The target is a PH domain-containing protein from the Bacteroidota/Chlorobiota group.

Target sequence: MADESEQEYQAWQEDIQYLVDVLKESFESTDASYYQDDLNNILYVELEGLDDYSDEEITEIAKPILEELDLDFEDIFLLPKNV

Starting antibody Fv, numbered sequentially along each chain: VH: EVQLVESGGGLVQPGGSLRLSCAASGFPLELVWMNWVRQAPGKGLEWVGEIRNSIISTTTHYAESVKGRFTISRDDSKNSLYLQMNSLKTEDTAVYYCARLYDYTPFYQRDPNSKDPWGQGTTVTVSS VL: DIVMTQTPLSLSVTPGQPASISCKSSQSLVDSLGSTLLNWVLQKPGQSPQRLIYELSKRFSGVPDRFSGSGSGTDFTLKISRVEAEDVGVYYCMQNLELITFGQGTKLEIK

Backbone model:
């Protein structure tokens, strides 16, 4: 019988990956990754090309996506991935 | 846990200087637009200023009443925010708070149900 | 700068009765996404401020549903459906569309 903790972890990772994929597509990014701070319940999403957008454009694209998917993080940070 | 802790308040004479600190934990302060808010005895809340990080640069903004006298800075290695107060006046007497007052920024997207962190405040008294 | 004007400045309420606080802004608080960037802040006696409501009507975690925010682009209302003793304090409206501006505050007391 599969470990319930492992099944929950895999489902959680799939939800995060879906969010990252949607953000990648919406920002027309060529490379996206994420990492977590589990202690503080923070998600970091790194997006290639994010710094090509103005502050206003980033908020306008990202806010509806984050509100719709409503993942349970204390904070979600979007970071450029250019280096 | 998200926390903000102010320190550095005290008694100072008019014309003096004081530096306040705000130690942040539970989030990277450099990715969040941070604010200073003050409250004079028996009075309401007054915004003092902010420090923003953007894709291009770091910027600051100040209330007219403190512009040219107060400077906001941060030290990312210490996850700390500072308020340098120069040429202090008696009307600067207040409790000073640091706070996260923006819910969406280019680097920061708040979960709609998250908590709202404020520090406990630090008291500045400017008196002869 | 956006000016926030609050009424009344003081309010005495019998426990269990409703309370209503008004706030007006000198210009629209609606952003480019149609969100209204109006907040309500409570400062209980001897405590730090805390936001109760953001984006007009959204409650922060742990805020009871007897608190509700509503309004339009420049006229806003905080309602408390049944005031309890723990609701005593000073309520501020705050805009975060263009920098930060607070209203003057409304002191809520129990009769």
């Amino acid at each position: 019988m599969a470990d319930e903790s492992e099944q929950e972890y895999q489902a959680w990772q799939e939800d995060i990956q879906y969010l990252v994929d949607v953000l990648k597509e919406s920002f027309e990014s060529t490379d996206a990754s994420y990492y977590q701070d589990d202690l503080n319940n923070i998600l970091y999403v790194e997006l290639e090309g994010l710094d090509d957008y103005s502050d206003e454009e980033i908020t306008e694209i990202a806010k509806p996506i984050l509100e719709e998917l409503d993942l349970d993080f204390e904070d979600i940070f979007l970071l450029p991935k250019n280096v | 846990e998200v926390q903000l802790v102010e320190s550095g308040g005290g008694l100072v004479q008019p014309g003096g200087s004081l530096r306040l600190s705000c130690a942040a934990s539970g989030f990277p302060l450099e990715l969040v637009w941070m604010n200073w808010v003050r409250q004079a005895p028996g009075k309401g809340l007054e915004w003092v200023g902010e420090i923003r990080n953007s894709i291009i640069s770091t910027t600051t903004h100040y209330a007219e009443s403190v512009k040219g006298r107060f400077t906001i800075s941060r030290d990312d290695s210490k996850n700390s925010l500072y308020l340098q107060m120069n040429s202090l006046k008696t009307e600067d007497t207040a409790v000073y708070y640091c706070a996260r007052l923006y819910d969406y920024t280019p680097f920061y997207q708040r979960d709609p149900n998250s908590k709202d962190p404020w520090g406990q405040g630090t008291t500045v008294t400017v008196s002869s | 700068d956006i000016v926030m004007t609050q009424t009344p400045l003081s309010l005495s309420v019998t426990p269990g009765q409703p309370a209503s606080i008004s706030c007006k802004s000198s210009q629209s608080l609606v952003d480019s996404l149609g969100s209204t960037l109006l907040n309500w802040v409570l400062q209980k006696p001897g405590q730090s401020p805390q936001r109760l409501i953001y984006e007009l009507s959204k409650r922060f975690s742990g805020v009871p549903d007897r608190f509700s925010g509503s309004g339009s682009g420049t006229d806003f209302t905080l309602k408390i459906s049944r005031v309890e003793a723990e609701d005593v304090g000073v309520y501020y409206c705050m805009q975060n569309l263009e920098l930060i501006t607070f209203g003057q505050g409304t002191k809520l007391e129990i009769k």

All structures and binding changes here are computational predictions, not measurements.

What happens with VH V32→A, VL S32→D and VL E55→V together?

Prediction: This mutant comes out behind the starting design. Originally, VH V32 rests against target F77, VL S32 hydrogen-bonds to target E56 and E60, and VL E55 forms a salt bridge with target K63. The mutant cannot be placed reliably. Aspartate beside two glutamates suggests repulsion, but any of the mutations could be responsible.

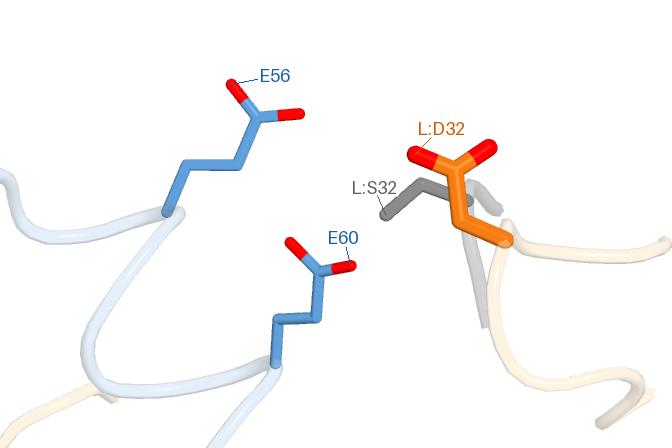
VL S32→D with target E56 and E60, showing the old side chain in gray, the new in orange and target residues in blue. Here and below, any dashes link polar atoms that lie close in one sampled model; the description keeps to bonds found in a majority of the models.

How does VL K58→N fare?

Prediction: It also comes out behind. The CDR-L2 lysine pairs with target E67. The mutant's binding geometry is uncertain, but a short, neutral asparagine cannot make that salt bridge, which plausibly explains the setback.

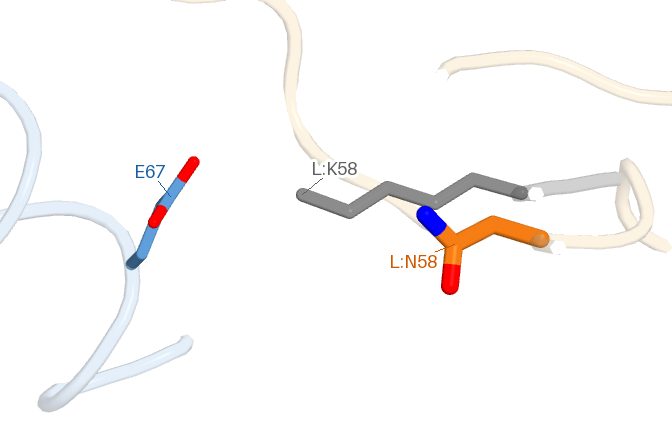
VL K58→N with target E67.

What does VH Q109→F do?

Prediction: It comes out far ahead and becomes the best design so far. In CDR-H3, glutamine touches target L66 and makes a backbone hydrogen bond to I76. Phenylalanine keeps both and adds target T59, A62, K63 and L78, apparently filling a largely nonpolar pocket between helix and strand. Nearby, VH D111 gains a backbone bond to target E74, while VH Y104 loses its hydrogen bond to target E67.

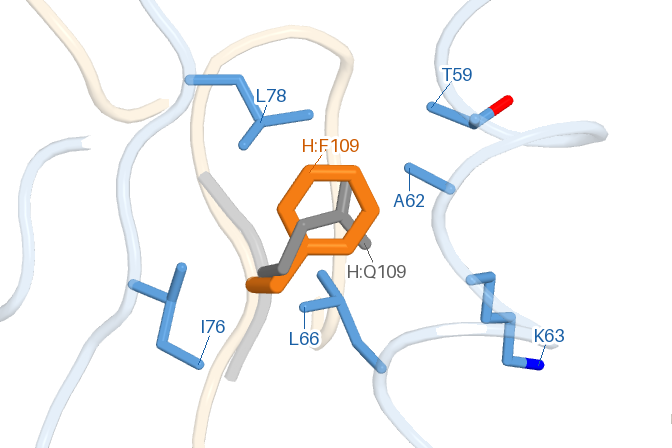
VH Q109→F with target T59, A62, K63, L66, I76 and L78.

What about VH L31→M?

Prediction: The mutant falls behind the best design so far. Both side chains reach from CDR-H1 to target F77 and L79, so the contacts do not explain the difference.

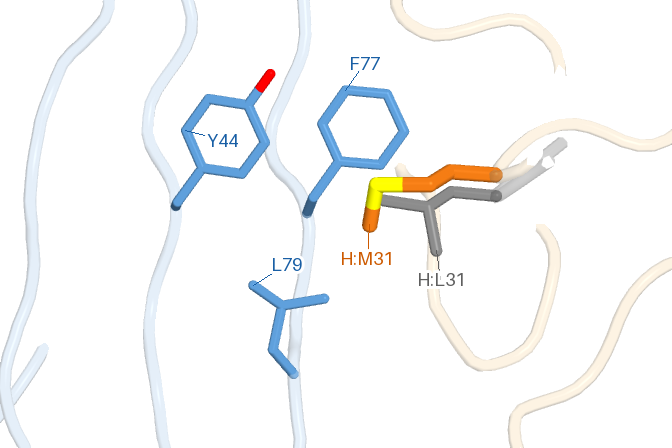
VH L31→M with target Y44, F77 and L79.

How do VH S54→T and VH R110→Y do as a pair?

Prediction: They come out about level and are not kept. VH S54 only grazes target D55, as VH R110 does target E74 and D75. Neither replacement makes a lasting contact, suggesting these side chains matter little.

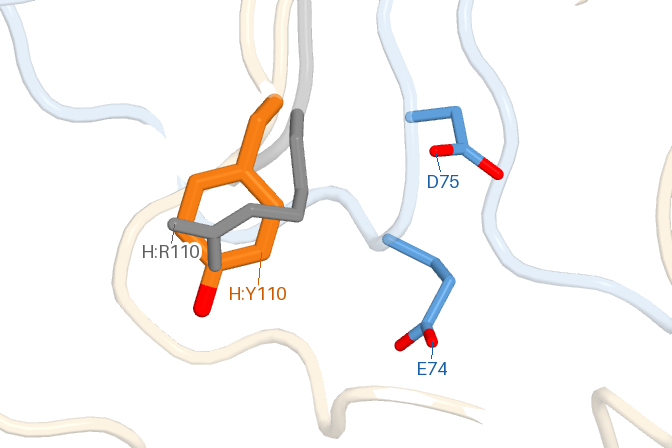
VH R110→Y with target E74 and D75.

What follows from VH S54→I, Y104→H and F109→L?

Prediction: This mutant lands far behind. Beforehand, VH S54 is peripheral, VH Y104 lies against target T59 and K63, and VH F109 fills the pocket. No dependable complex emerges afterward. Shrinking two aromatic side chains along the same helix may be costly, though the three effects cannot be separated.

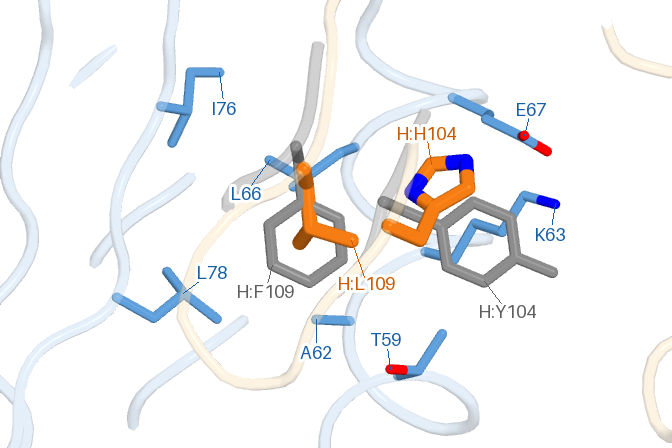
VH F109→L and Y104→H with target residues including T59, K63 and L66.

Where do VH F107→M and F109→Y leave the design?

Prediction: It comes out ahead, and both mutations carry forward. The backbone bonds to target L78 and I76 persist. Methionine gives up a contact with target P80, while tyrosine touches target L66 and E67, a narrower set of neighbors than before. These contacts offer no clear reason for the gain, and neither mutation can claim it alone.

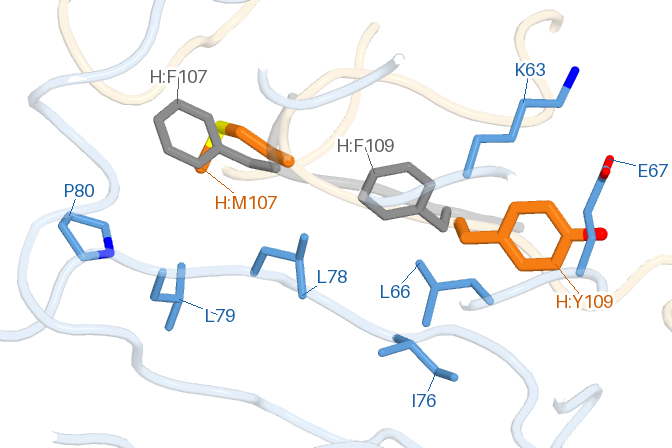
VH F107→M and F109→Y with target residues including L66, E67, I76, L78 and P80.

What is the effect of VL E55→D?

Prediction: The result is roughly a tie, so glutamate stays. The shorter aspartate loses the salt bridge to target K63 and remains near the like-charged E67. VL K58 also loses its bridge to target E67. That tolerance suggests a missing bridge is not the whole explanation for VL K58→N.

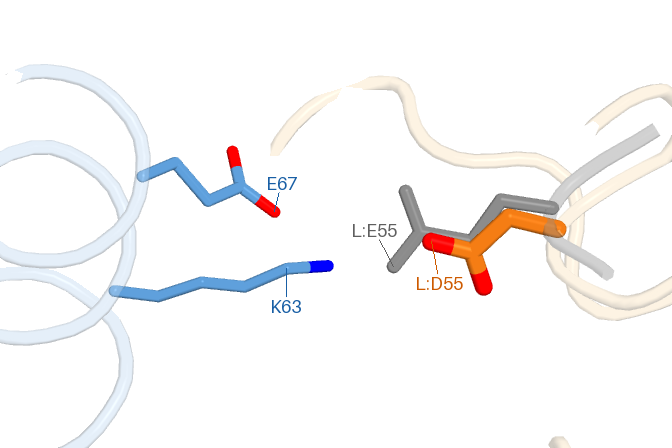
VL E55→D with target K63 and E67.

How does VH M107→Y compare?

Prediction: It finishes about even, and methionine stays. Tyrosine keeps the backbone bond to target L78, adds contact with L50 and I58, and hydrogen-bonds to D55. VH I55 loses touch with target L50, so the mutant may partly be trading one contact for another.

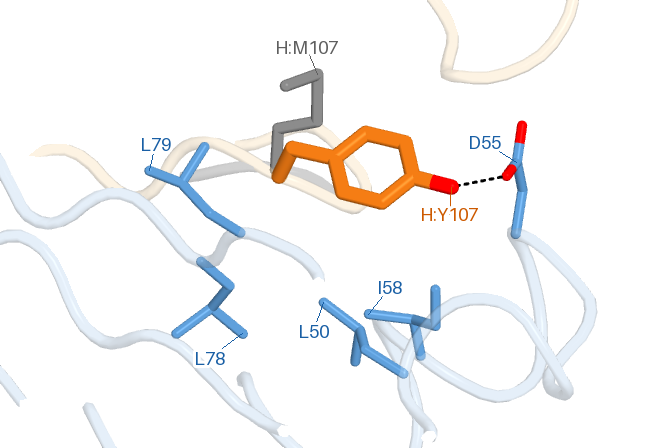
VH M107→Y with target L50, D55, I58, L78 and L79.

What happens with VH Y109→L?

Prediction: Leucine comes out behind. It retains target L66 and the backbone bond to I76, exchanging contact with E67 for A62. Being hydrophobic seems insufficient here: a broad aromatic ring probably fills the space better.

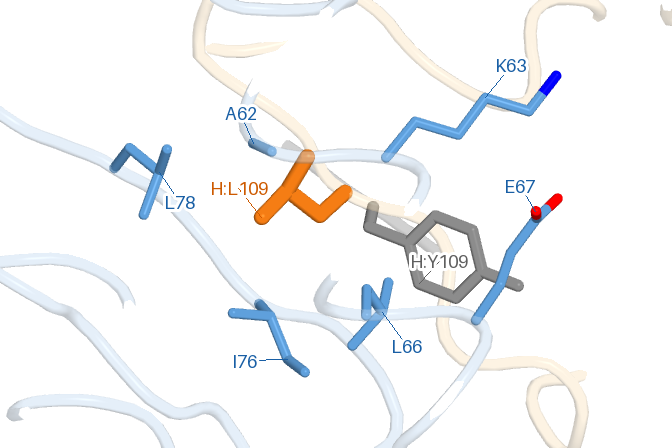
VH Y109→L with target residues including A62, L66, E67 and I76.

And VH M107→R?

Prediction: This mutant draws about level and is set aside. Arginine preserves the backbone bond to target L78, touches L50 and forms a salt bridge with D51. Meanwhile, VH I55 loses both target L50 and D51, which again suggests an exchange with little net benefit.

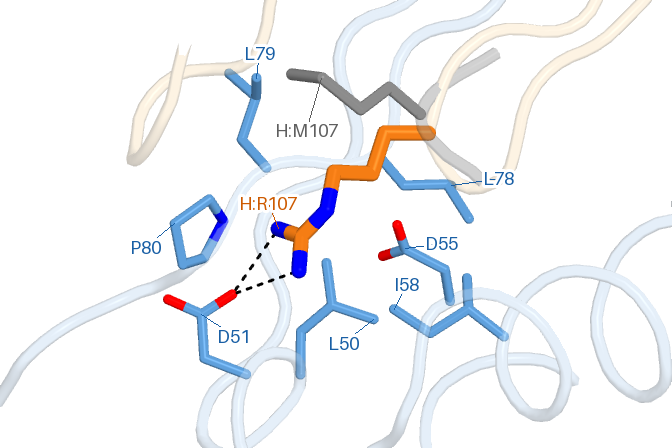
VH M107→R with target residues including L50, D51 and L78.

What does VH I56→R bring?

Prediction: Arginine comes out ahead, giving a new best design so far. Isoleucine at this CDR-H2 position has no stable partner. Arginine forms a salt bridge with target D55 and hydrogen-bonds to the backbone of target D51 and Y53. Its length and positive charge appear well matched to this acidic patch.

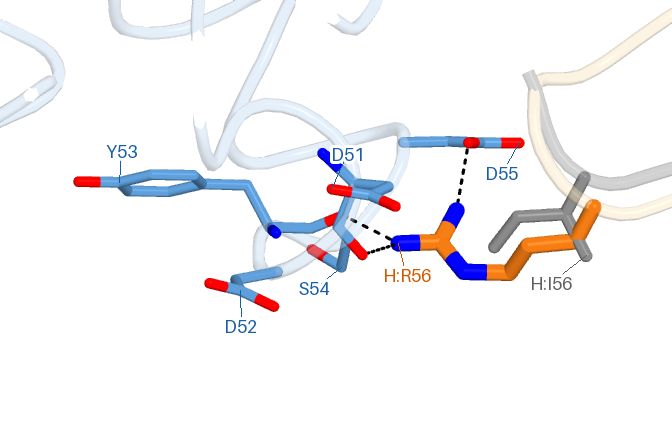
VH I56→R with target D51, D52, Y53, S54 and D55.

How do VH S54→I, VH Y104→P and VL L33→I fare together?

Prediction: The combination ends up behind. VH position 54 goes from a glancing contact to no steady one, and VL I33 keeps leucine's contacts with target E60 and K63. Proline only brushes target T59 and K63, where tyrosine sat snugly, and VH R56 loses its bond to target D51. The missing aromatic ring is a plausible cause, but is not tested alone.

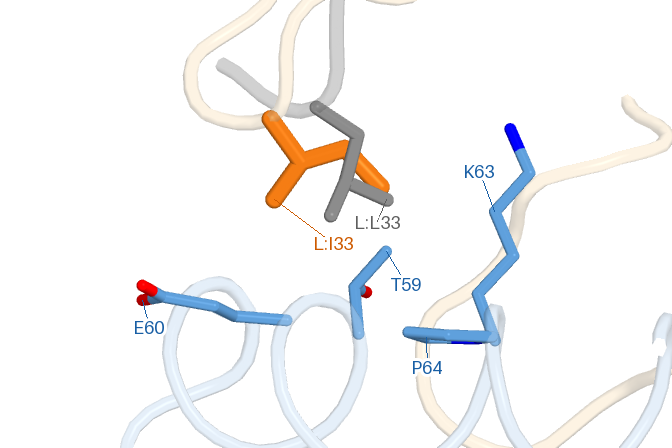
VL L33→I with target T59, E60, K63 and P64.

What about VH M107→F, Y109→F and D111→G?

Prediction: Together they come out ahead, and all are kept. VH F107 adds contact with target L50 and I58, and VH F109 adds target T59 to the A62, K63, L66 and L78 that tyrosine touches by this stage. Glycine gives up packing against target F73 and E74 but keeps the backbone bond to E74, and removes a negative charge near target D70 and D72. VH P112 now settles against target D70 and L71. Reduced repulsion may help, although no mutant isolates it.

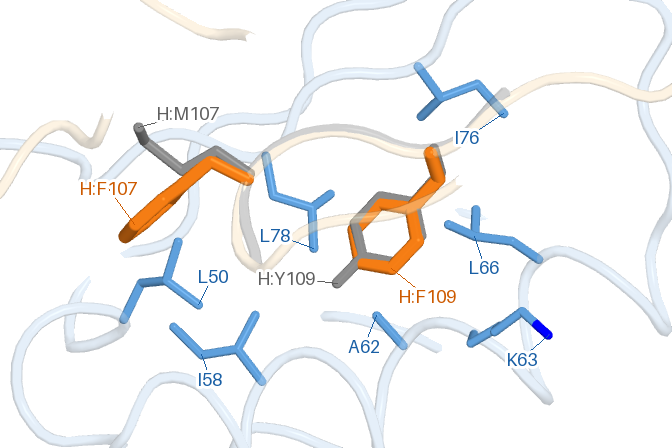
VH M107→F and Y109→F with target residues including L50, I58, A62, L66 and L78.

How does VH F27→I turn out?

Prediction: It comes out about even, so phenylalanine stays. This CDR-H1 position swaps a faint contact with target I42 for packing against F77, and VH R56 regains its bond to target D51, without an evident advantage.

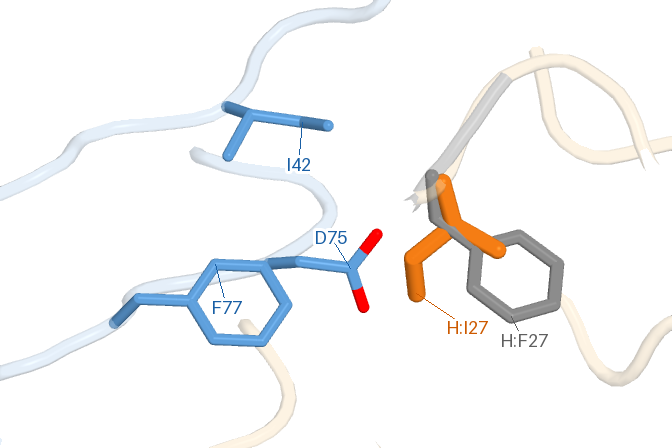
VH F27→I with target I42, D75 and F77.

The best design overall carries VH I56→R, Q109→F and D111→G. It comes out far ahead of the start in the prediction, with a confidently modelled interface.

Final sequence: VH: EVQLVESGGGLVQPGGSLRLSCAASGFPLELVWMNWVRQAPGKGLEWVGEIRNSIRSTTTHYAESVKGRFTISRDDSKNSLYLQMNSLKTEDTAVYYCARLYDYTPFYFRGPNSKDPWGQGTTVTVSS VL: DIVMTQTPLSLSVTPGQPASISCKSSQSLVDSLGSTLLNWVLQKPGQSPQRLIYELSKRFSGVPDRFSGSGSGTDFTLKISRVEAEDVGVYYCMQNLELITFGQGTKLEIK

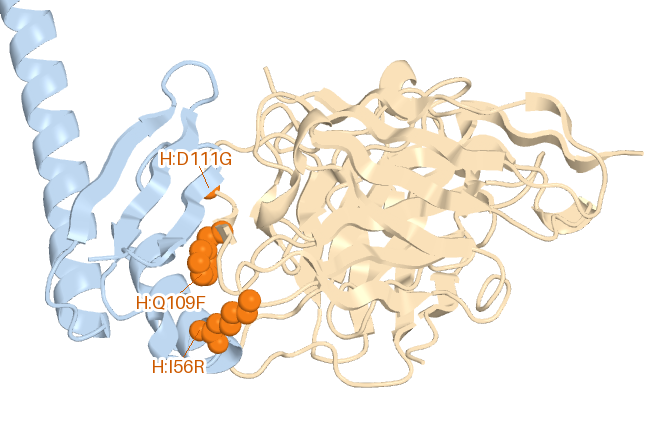
The final complex, with the target pale blue, the binder pale orange and side chains that differ from the start as orange spheres.

For this target, the predictions favor a CDR-H3 whose backbone pairs with target L78, I76 and E74 through VH positions 107, 109 and 111. The clearest preference is an aromatic ring at VH 109, beside target L66, followed by arginine at VH 56 facing target D55. VH 107 accepts several large side chains, and glycine suits VH 111 in the combination tested.

Around that core, the favored design keeps nonpolar VH P28, L31 and V32 against target F77, VH Y104 against target T59 and K63, and positive VH R100 and VL K58 opposite target D75 and E67. The predictions argue against leucine at VH 109, methionine at VH 31 and asparagine at VL 58. More tentatively, they discourage replacing VH Y104 or placing negative charges beside the target's acidic patches.